Interviewer: The target is a TIGR03067 domain-containing protein from Fodinibius: MKYLILLLVCVAVSCQSNDQRLEEGRWIGSLSPMSHPDMENPVAYAVSYNENDELEIILIGPSGDPIQTRKPELKADTLTFSFKEPEEQVFLNCKLVREQSAFSGKCTDMEGKWAQFTMNPPQ

The starting antibody Fv, numbered sequentially along each chain, is: VH: EVKLVESGGGLVKLGGSLKLSCAASGFTFSDYRMSWVRQTPEKRLELVAAIARSGGYTYYPDTVKGLFTISRDNAKNTLYLQMSRLKSEDTALYYCTRIYSDLGFFSIIDYWGQGTSVTVSS VL: DIVLTQSTSSLSASLGDRVTITCRASQDIFKNLSWYQQRPDGTVKLLIYYASYLESGVPSRFSGSGSGTDYSLTITNLEQEDIATYFCQQSLWGPPFTFGGGTKLEIK

Folding the sequences together gives this model.
Amino acid sequence: MKYLILLLVCVAVSCQSNDQRLEEGRWIGSLSPMSHPDMENPVAYAVSYNENDELEIILIGPSGDPIQTRKPELKADTLTFSFKEPEEQVFLNCKLVREQSAFSGKCTDMEGKWAQFTMNPPQ
Amino acid sequence: EVKLVESGGGLVKLGGSLKLSCAASGFTFSDYRMSWVRQTPEKRLELVAAIARSGGYTYYPDTVKGLFTISRDNAKNTLYLQMSRLKSEDTALYYCTRIYSDLGFFSIIDYWGQGTSVTVSS
Amino acid sequence: DIVLTQSTSSLSASLGDRVTITCRASQDIFKNLSWYQQRPDGTVKLLIYYASYLESGVPSRFSGSGSGTDYSLTITNLEQEDIATYFCQQSLWGPPFTFGGGTKLEIK
Repeated sequence: MKYLILLLVCVAVSCQSNDQRLEEGRWIGSLSPMSHPDMENPVAYAVSYNENDELEIILIGPSGDPIQTRKPELKADTLTFSFKEPEEQVFLNCKLVREQSAFSGKCTDMEGKWAQFTMNPPQ
Repeated sequence: EVKLVESGGGLVKLGGSLKLSCAASGFTFSDYRMSWVRQTPEKRLELVAAIARSGGYTYYPDTVKGLFTISRDNAKNTLYLQMSRLKSEDTALYYCTRIYSDLGFFSIIDYWGQGTSVTVSS
Repeated sequence: DIVLTQSTSSLSASLGDRVTITCRASQDIFKNLSWYQQRPDGTVKLLIYYASYLESGVPSRFSGSGSGTDYSLTITNLEQEDIATYFCQQSLWGPPFTFGGGTKLEIK
């Protein structure tokens, strides 16, 4: 009874709040470059909110090197951010769309090259 | 035809310096990352430096960091390796290599030069 | 750094044979493994990338397989020109690229 009542109360308010916020923590996914879509290279995302309640996302590759994203923003079911790939010095603009609790979509450079990214919530 | 031609190898004394060059042709040089890979007398292969297309990012393993400097001149289609304070462990065949990269998330060495020999003697 | 181990340093085989060369990584490299042929004259050529993709111009008697930490290169119908040293190499999300110790293939 206690948890059922909390779920019913939270559904009206907490689900709307949760839909507008990403769960903080380590999100895990994969990337597939356009040229080889059957590749599945690992990527992680450190998701947090700063003292001004602004979304922050850090990309983490398999070697553990962090990449700070720029202007991460969640509007409805669409997560957008950009980042500079450090080895190529190329800016990528990312648009990931929510599919249930996960996100997927493309990160694209200025020349139209892209990679598919997936982003799955923490356990 | 992709060609990578190394030069500047030779005999050098302990603590000395040497500058290697790699002349590139047959492709748009500025579209590719480049690296130097060396083969020791024991036949082991080691990456010693890598450089982004623009030259804006470089990588060195700890063994040569602060001692080797990779650079490129995209107008001359030339890759360089400046080596200083050379040790006996730096004796090797040095290969110029081309890296195909797709946004940095997928990278392979797809072409190798013939190598230039460096011998560090006491 | 990711360590690649080729447990066999030297291998002898006859013309027409099938040979398999192995490479083990110290951690999962998610199929980001390439195979290179170094001929006796020092010429180095890419054979296989992403564990199993055959590079353009490489004979189909070369094939690669593996996942996780365990990878292999198979050569069928061994020919005289296949006398070389074979190196595996990993490039999981850029440098450092690390190499196996090599497997020298000789014809009996």

How does it sit?

Designer: Heavy-chain CDR-H3 lies across a largely hydrophobic patch including target L31, F83, L92 and F117. Heavy-chain R33 and R53 pair with target E87 and E88, while the light chain meets the target's H36–V43 stretch and P62. All structures and outcomes here are computed, not measured.

Interviewer: Heavy-chain Y100→V + light-chain F30→L would impair predicted recognition. True?

Designer: True, severely. Heavy-chain Y100 only grazes target S35, and valine makes no lasting contact. The light-chain leucine keeps target P42 and adds P62. These contacts hardly explain the drop, though tyrosine may support CDR-H3's shape.

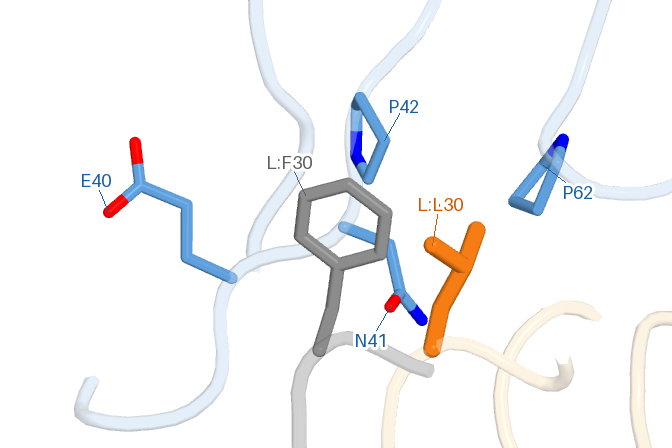
Light-chain F30→L near target P42 and P62, with the old side chain gray, the new one orange and target residues blue. Only one of the repeated predictions is pictured each time, with dashes for its possible hydrogen bonds; only those that persist from model to model count as bonds in the text.

Interviewer: Should heavy-chain L103→F + F106→V be considered a predicted gain of binding?

Designer: No, a loss. Phenylalanine keeps leucine's contacts with target L92, D109, K113 and W114. Valine trades target H36 for P33, so its smaller surface may be the cost.

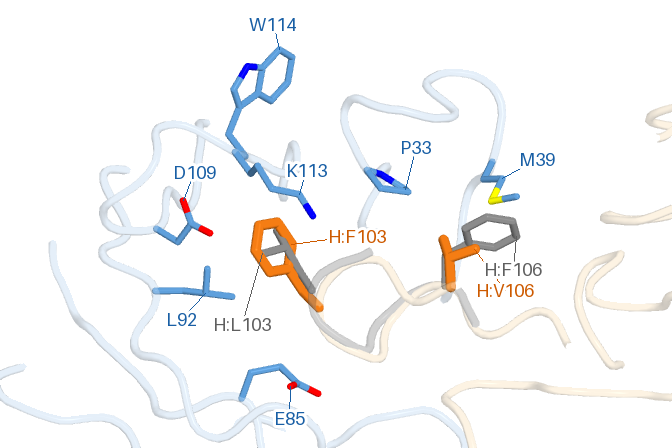
Heavy-chain L103→F + F106→V among target P33, M39, L92 and W114.

Interviewer: What happens to predicted affinity with heavy-chain G104→F + light-chain Y53→R?

Designer: It rises, making this mutant the template, the design to beat. Glycine only skims target E85 and E88, whereas phenylalanine covers L92, K113, W114 and A115. Arginine gives up tyrosine's contact with target H36 but turns a hydrogen bond to D38 into a salt bridge. Added burial or charge pairing could each help.

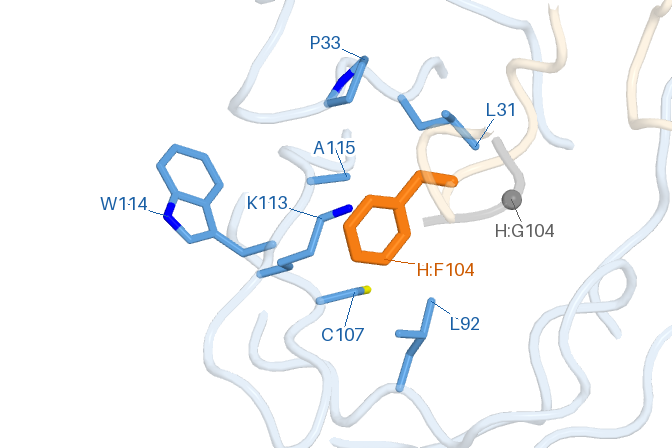
Heavy-chain G104→F near target L92, K113, W114 and A115, with the old binder laid onto the new pose.

Interviewer: Does heavy-chain L103→M + light-chain F30→L make a better or worse predicted binder?

Designer: A worse one. Methionine reaches target L92 but abandons D109 and K113. The light-chain leucine still meets target P42, though it may cover that proline less well than an aromatic ring.

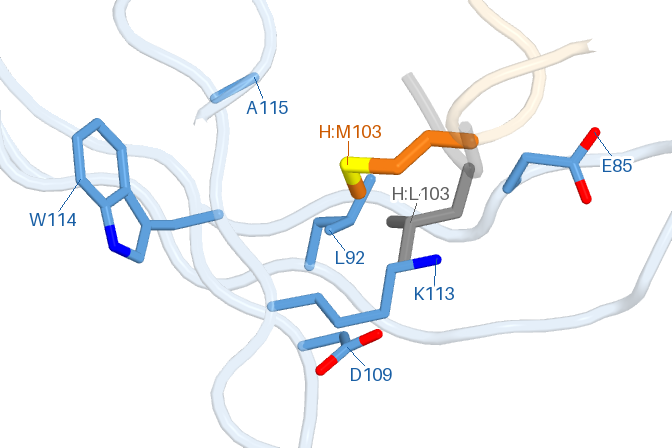
Heavy-chain L103→M near target L92, D109 and K113.

Interviewer: True or false: heavy-chain R33→M + L103→G would boost predicted affinity.

Designer: False; it drops sharply. Methionine touches target E88 but cannot replace arginine's salt bridges to E87 and E88. Glycine has no side chain to rest against target D109 and K113. Both losses plausibly matter.

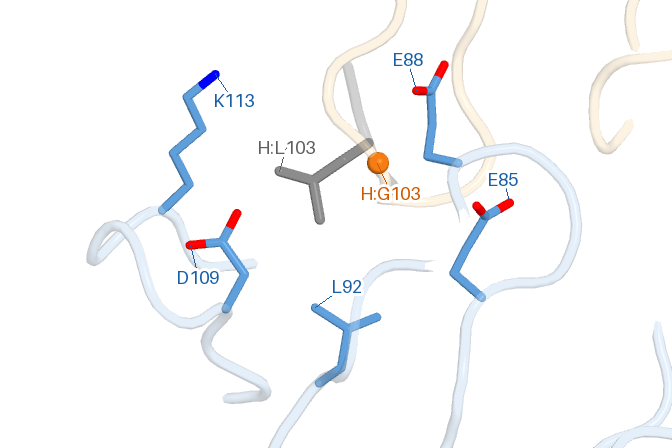
Heavy-chain L103→G near target E85, L92, D109 and K113.

Interviewer: Is predicted binding preserved with heavy-chain D102→E + light-chain N32→Q?

Designer: No, it is greatly reduced. Glutamate stays against target P33 but loses aspartate's hydrogen bond to S35, while glutamine keeps the bond to target N41. Each side chain grows by a carbon, which may disturb a close polar fit, but neither is tested alone.

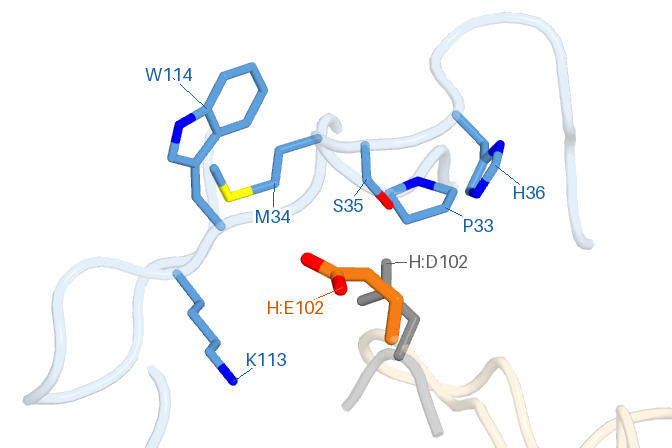
Heavy-chain D102→E beside target P33 and S35.

Interviewer: Heavy-chain L103→F + light-chain R53→Y would impair predicted recognition. True?

Designer: Not true; it stays about steady. Phenylalanine sits only loosely by target L92 and K113. Tyrosine swaps the salt bridge to target D38 for a hydrogen bond and meets M39, perhaps an even trade. The template stays.

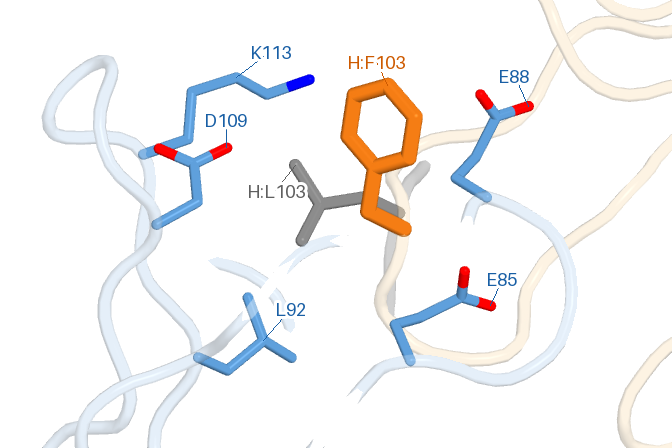
Heavy-chain L103→F near target L92, D109 and K113.

Interviewer: Is heavy-chain L103→F + light-chain S91→K a predicted gain-of-binding mutant?

Designer: Yes, and it becomes the template. Phenylalanine now nestles against target L92, K113, W114 and A115. Lysine forms a salt bridge with target E87, where serine had no stable contact. Earlier mutants with this phenylalanine bring no gain, which points toward the lysine or the combination.

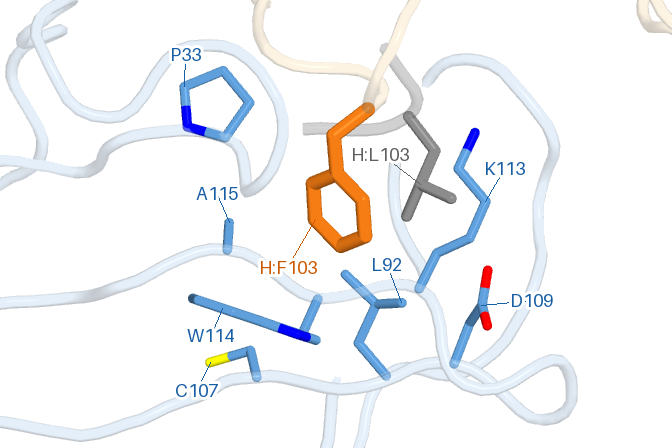
Heavy-chain L103→F among target L92, K113, W114 and A115.

Interviewer: How does predicted affinity respond to heavy-chain A52→G + light-chain P95→R?

Designer: It holds roughly steady, so the template stands. Arginine adds a salt bridge to target D65 and a hydrogen bond to the S63 backbone. But glycine largely loses target E88, and heavy-chain R53 loosens there too. Gains and losses may cancel.

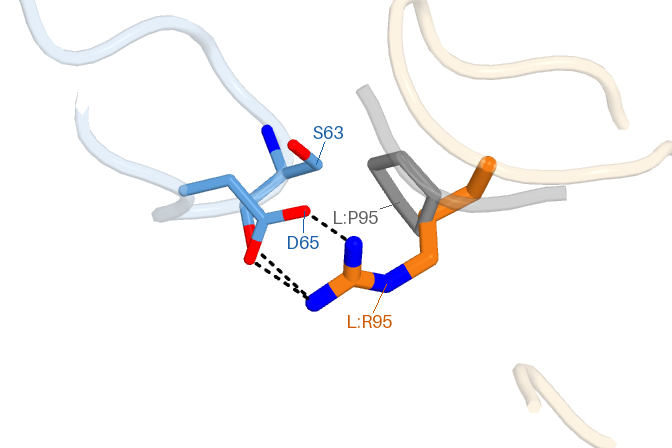
Light-chain P95→R near target S63 and D65.

Interviewer: Is heavy-chain D102→F + light-chain Y50→I predicted to bind better or worse?

Designer: Worse. Phenylalanine touches target P33, M34, S35 and K113 but forfeits the hydrogen bonds to S35. Isoleucine keeps target M39 but loses the bond to the E40 backbone. Nonpolar contact seems a poor substitute along this loop.

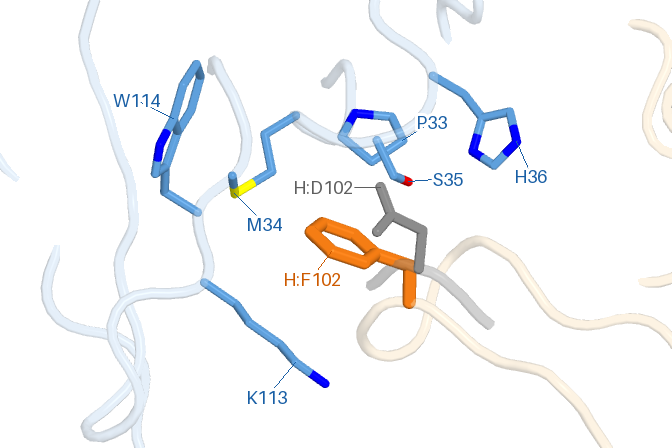
Heavy-chain D102→F near target P33, M34, S35 and K113.

Interviewer: True or false: heavy-chain R53→H + light-chain N32→D would raise predicted affinity.

Designer: False; it fares far worse, and the complex cannot be placed reliably, so its contacts are unknown. Histidine probably cannot sustain arginine's salt bridge to target E88, and aspartate would bring negative charge to target N41, next to E40.

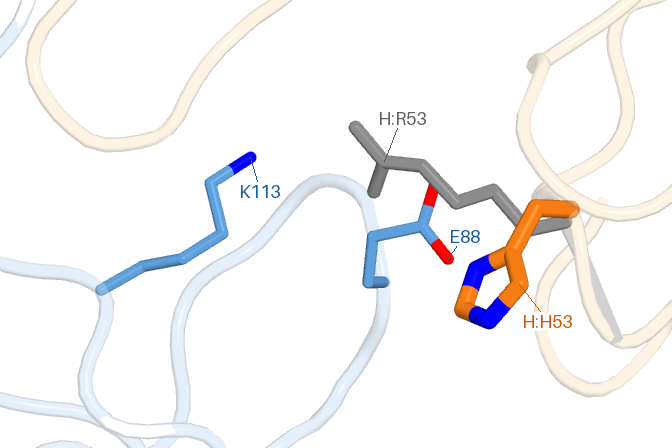
Heavy-chain R53→H near target E88 and K113, with the mutant laid onto the earlier design's pose.

Interviewer: Does predicted binding survive heavy-chain D102→E + F104→S?

Designer: It survives and improves, giving a new template. Glutamate keeps the hydrogen bonds to target S35 and adds the M34 backbone. Serine gives up phenylalanine's contacts with target F83 and L92 but hydrogen-bonds to E85 and the E87 backbone, while heavy-chain F105 reaches target L92. A smaller residue may let CDR-H3 settle. Glutamate's earlier setback evidently depends on its surroundings or its partner mutation.

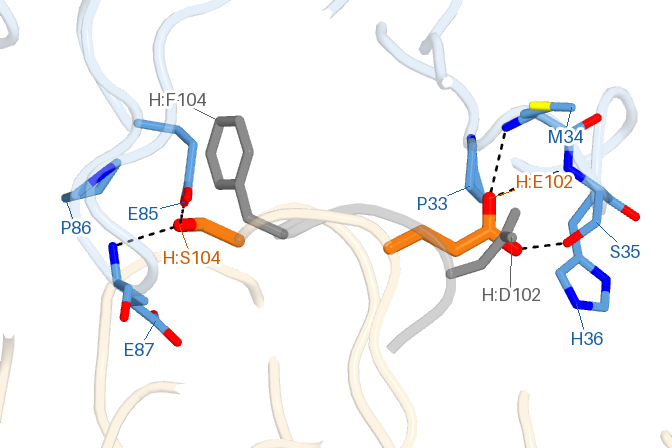
Heavy-chain D102→E + F104→S near target M34, S35, E85 and E87.

Interviewer: Heavy-chain Y57→H + S104→A would weaken predicted recognition. True?

Designer: Not true; it stays comparable, and the template is unchanged. Alanine loses serine's side-chain hydrogen bonds but keeps the backbone bond to target E85. Histidine retains target E87 and Q89 and adds a bond to the P86 backbone. Either that compensates or the hydroxyl is dispensable.

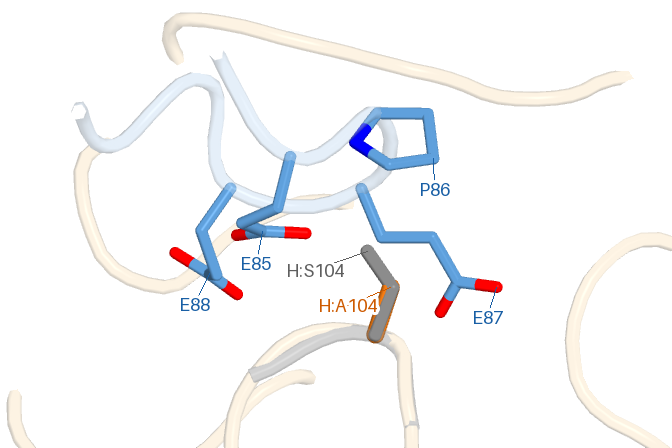
Heavy-chain S104→A beside target E85, P86 and E87.

Interviewer: Should heavy-chain F105→Y + light-chain N32→Q count as a predicted gain?

Designer: No, a large loss. Tyrosine keeps most of phenylalanine's contacts but loses target F83, and its hydroxyl may suit that hydrophobic patch poorly. Glutamine still bonds to target N41, yet both mutants carrying it fare far worse, so it is suspect too.

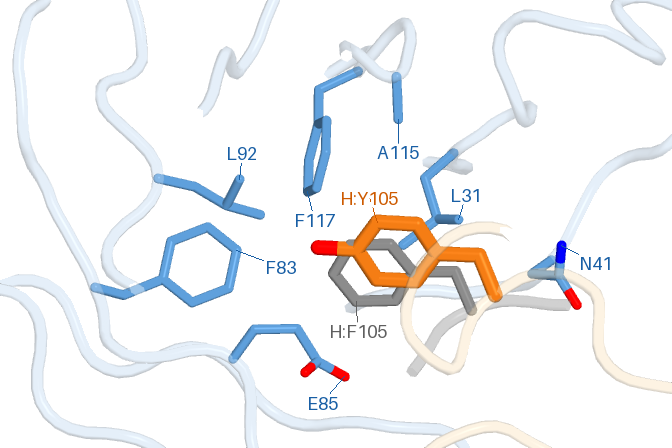
Heavy-chain F105→Y among target L31, F83, L92 and F117.

Interviewer: What becomes of predicted affinity with heavy-chain S104→R + light-chain L92→W?

Designer: It falls steeply. Arginine touches target E85 without forming a salt bridge and loses serine's hydrogen bonds, while heavy-chain E102 loses its bonds to the target backbone. Tryptophan adds target N41 to P42 and P62. The added bulk may displace CDR-H3.

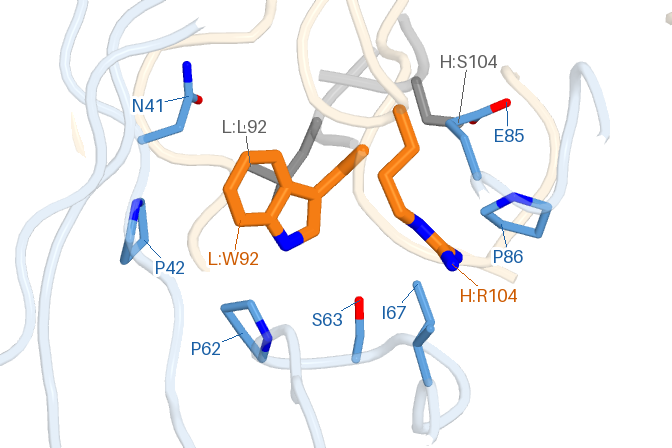
Heavy-chain S104→R + light-chain L92→W near target N41, P42, P62 and E85.

Interviewer: Which design is best overall?

Designer: The one carrying heavy-chain D102→E + L103→F + G104→S and light-chain Y53→R + S91→K. Its predicted binding is far better than the starting design's, and its modelled interface is confident: VH: EVKLVESGGGLVKLGGSLKLSCAASGFTFSDYRMSWVRQTPEKRLELVAAIARSGGYTYYPDTVKGLFTISRDNAKNTLYLQMSRLKSEDTALYYCTRIYSEFSFFSIIDYWGQGTSVTVSS VL: DIVLTQSTSSLSASLGDRVTITCRASQDIFKNLSWYQQRPDGTVKLLIYYASRLESGVPSRFSGSGSGTDYSLTITNLEQEDIATYFCQQKLWGPPFTFGGGTKLEIK

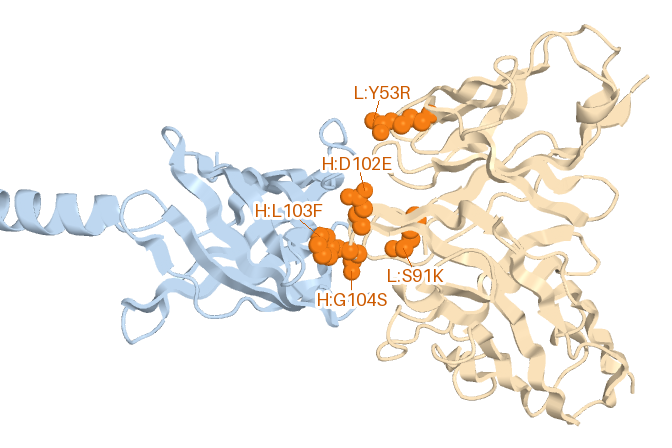
The final complex, with the target pale blue, the binder pale orange and side chains that differ from the start as orange spheres.

Interviewer: What does this target want from a binder?

Designer: Mutations come in pairs, so individual preferences are inferred. The predictions favor positive charge facing the acidic loops: heavy-chain R33 and R53 and light-chain K91 at target E87 and E88. At target D38, light-chain R53 serves, though tyrosine may do as well.

They favor phenylalanines at heavy-chain 103 and 105 over the patch around target L92, and at heavy-chain 106 against target P33, H36 and M39. Heavy-chain 104 does best small, close to target E85–E87.

They also favor hydrogen bonding from an acidic heavy-chain 102 to target S35, from light-chain N32 to target N41, and from light-chain Y50 to the target's E40 backbone. Light-chain F30 and W93 cover target P42 and P62.

The predictions disfavor mutants that remove the heavy-chain arginines, shrink heavy-chain Y100, F106 or light-chain F30, strip the side chain from heavy-chain 103, alter light-chain N32, or put arginine at heavy-chain 104 or tyrosine at 105.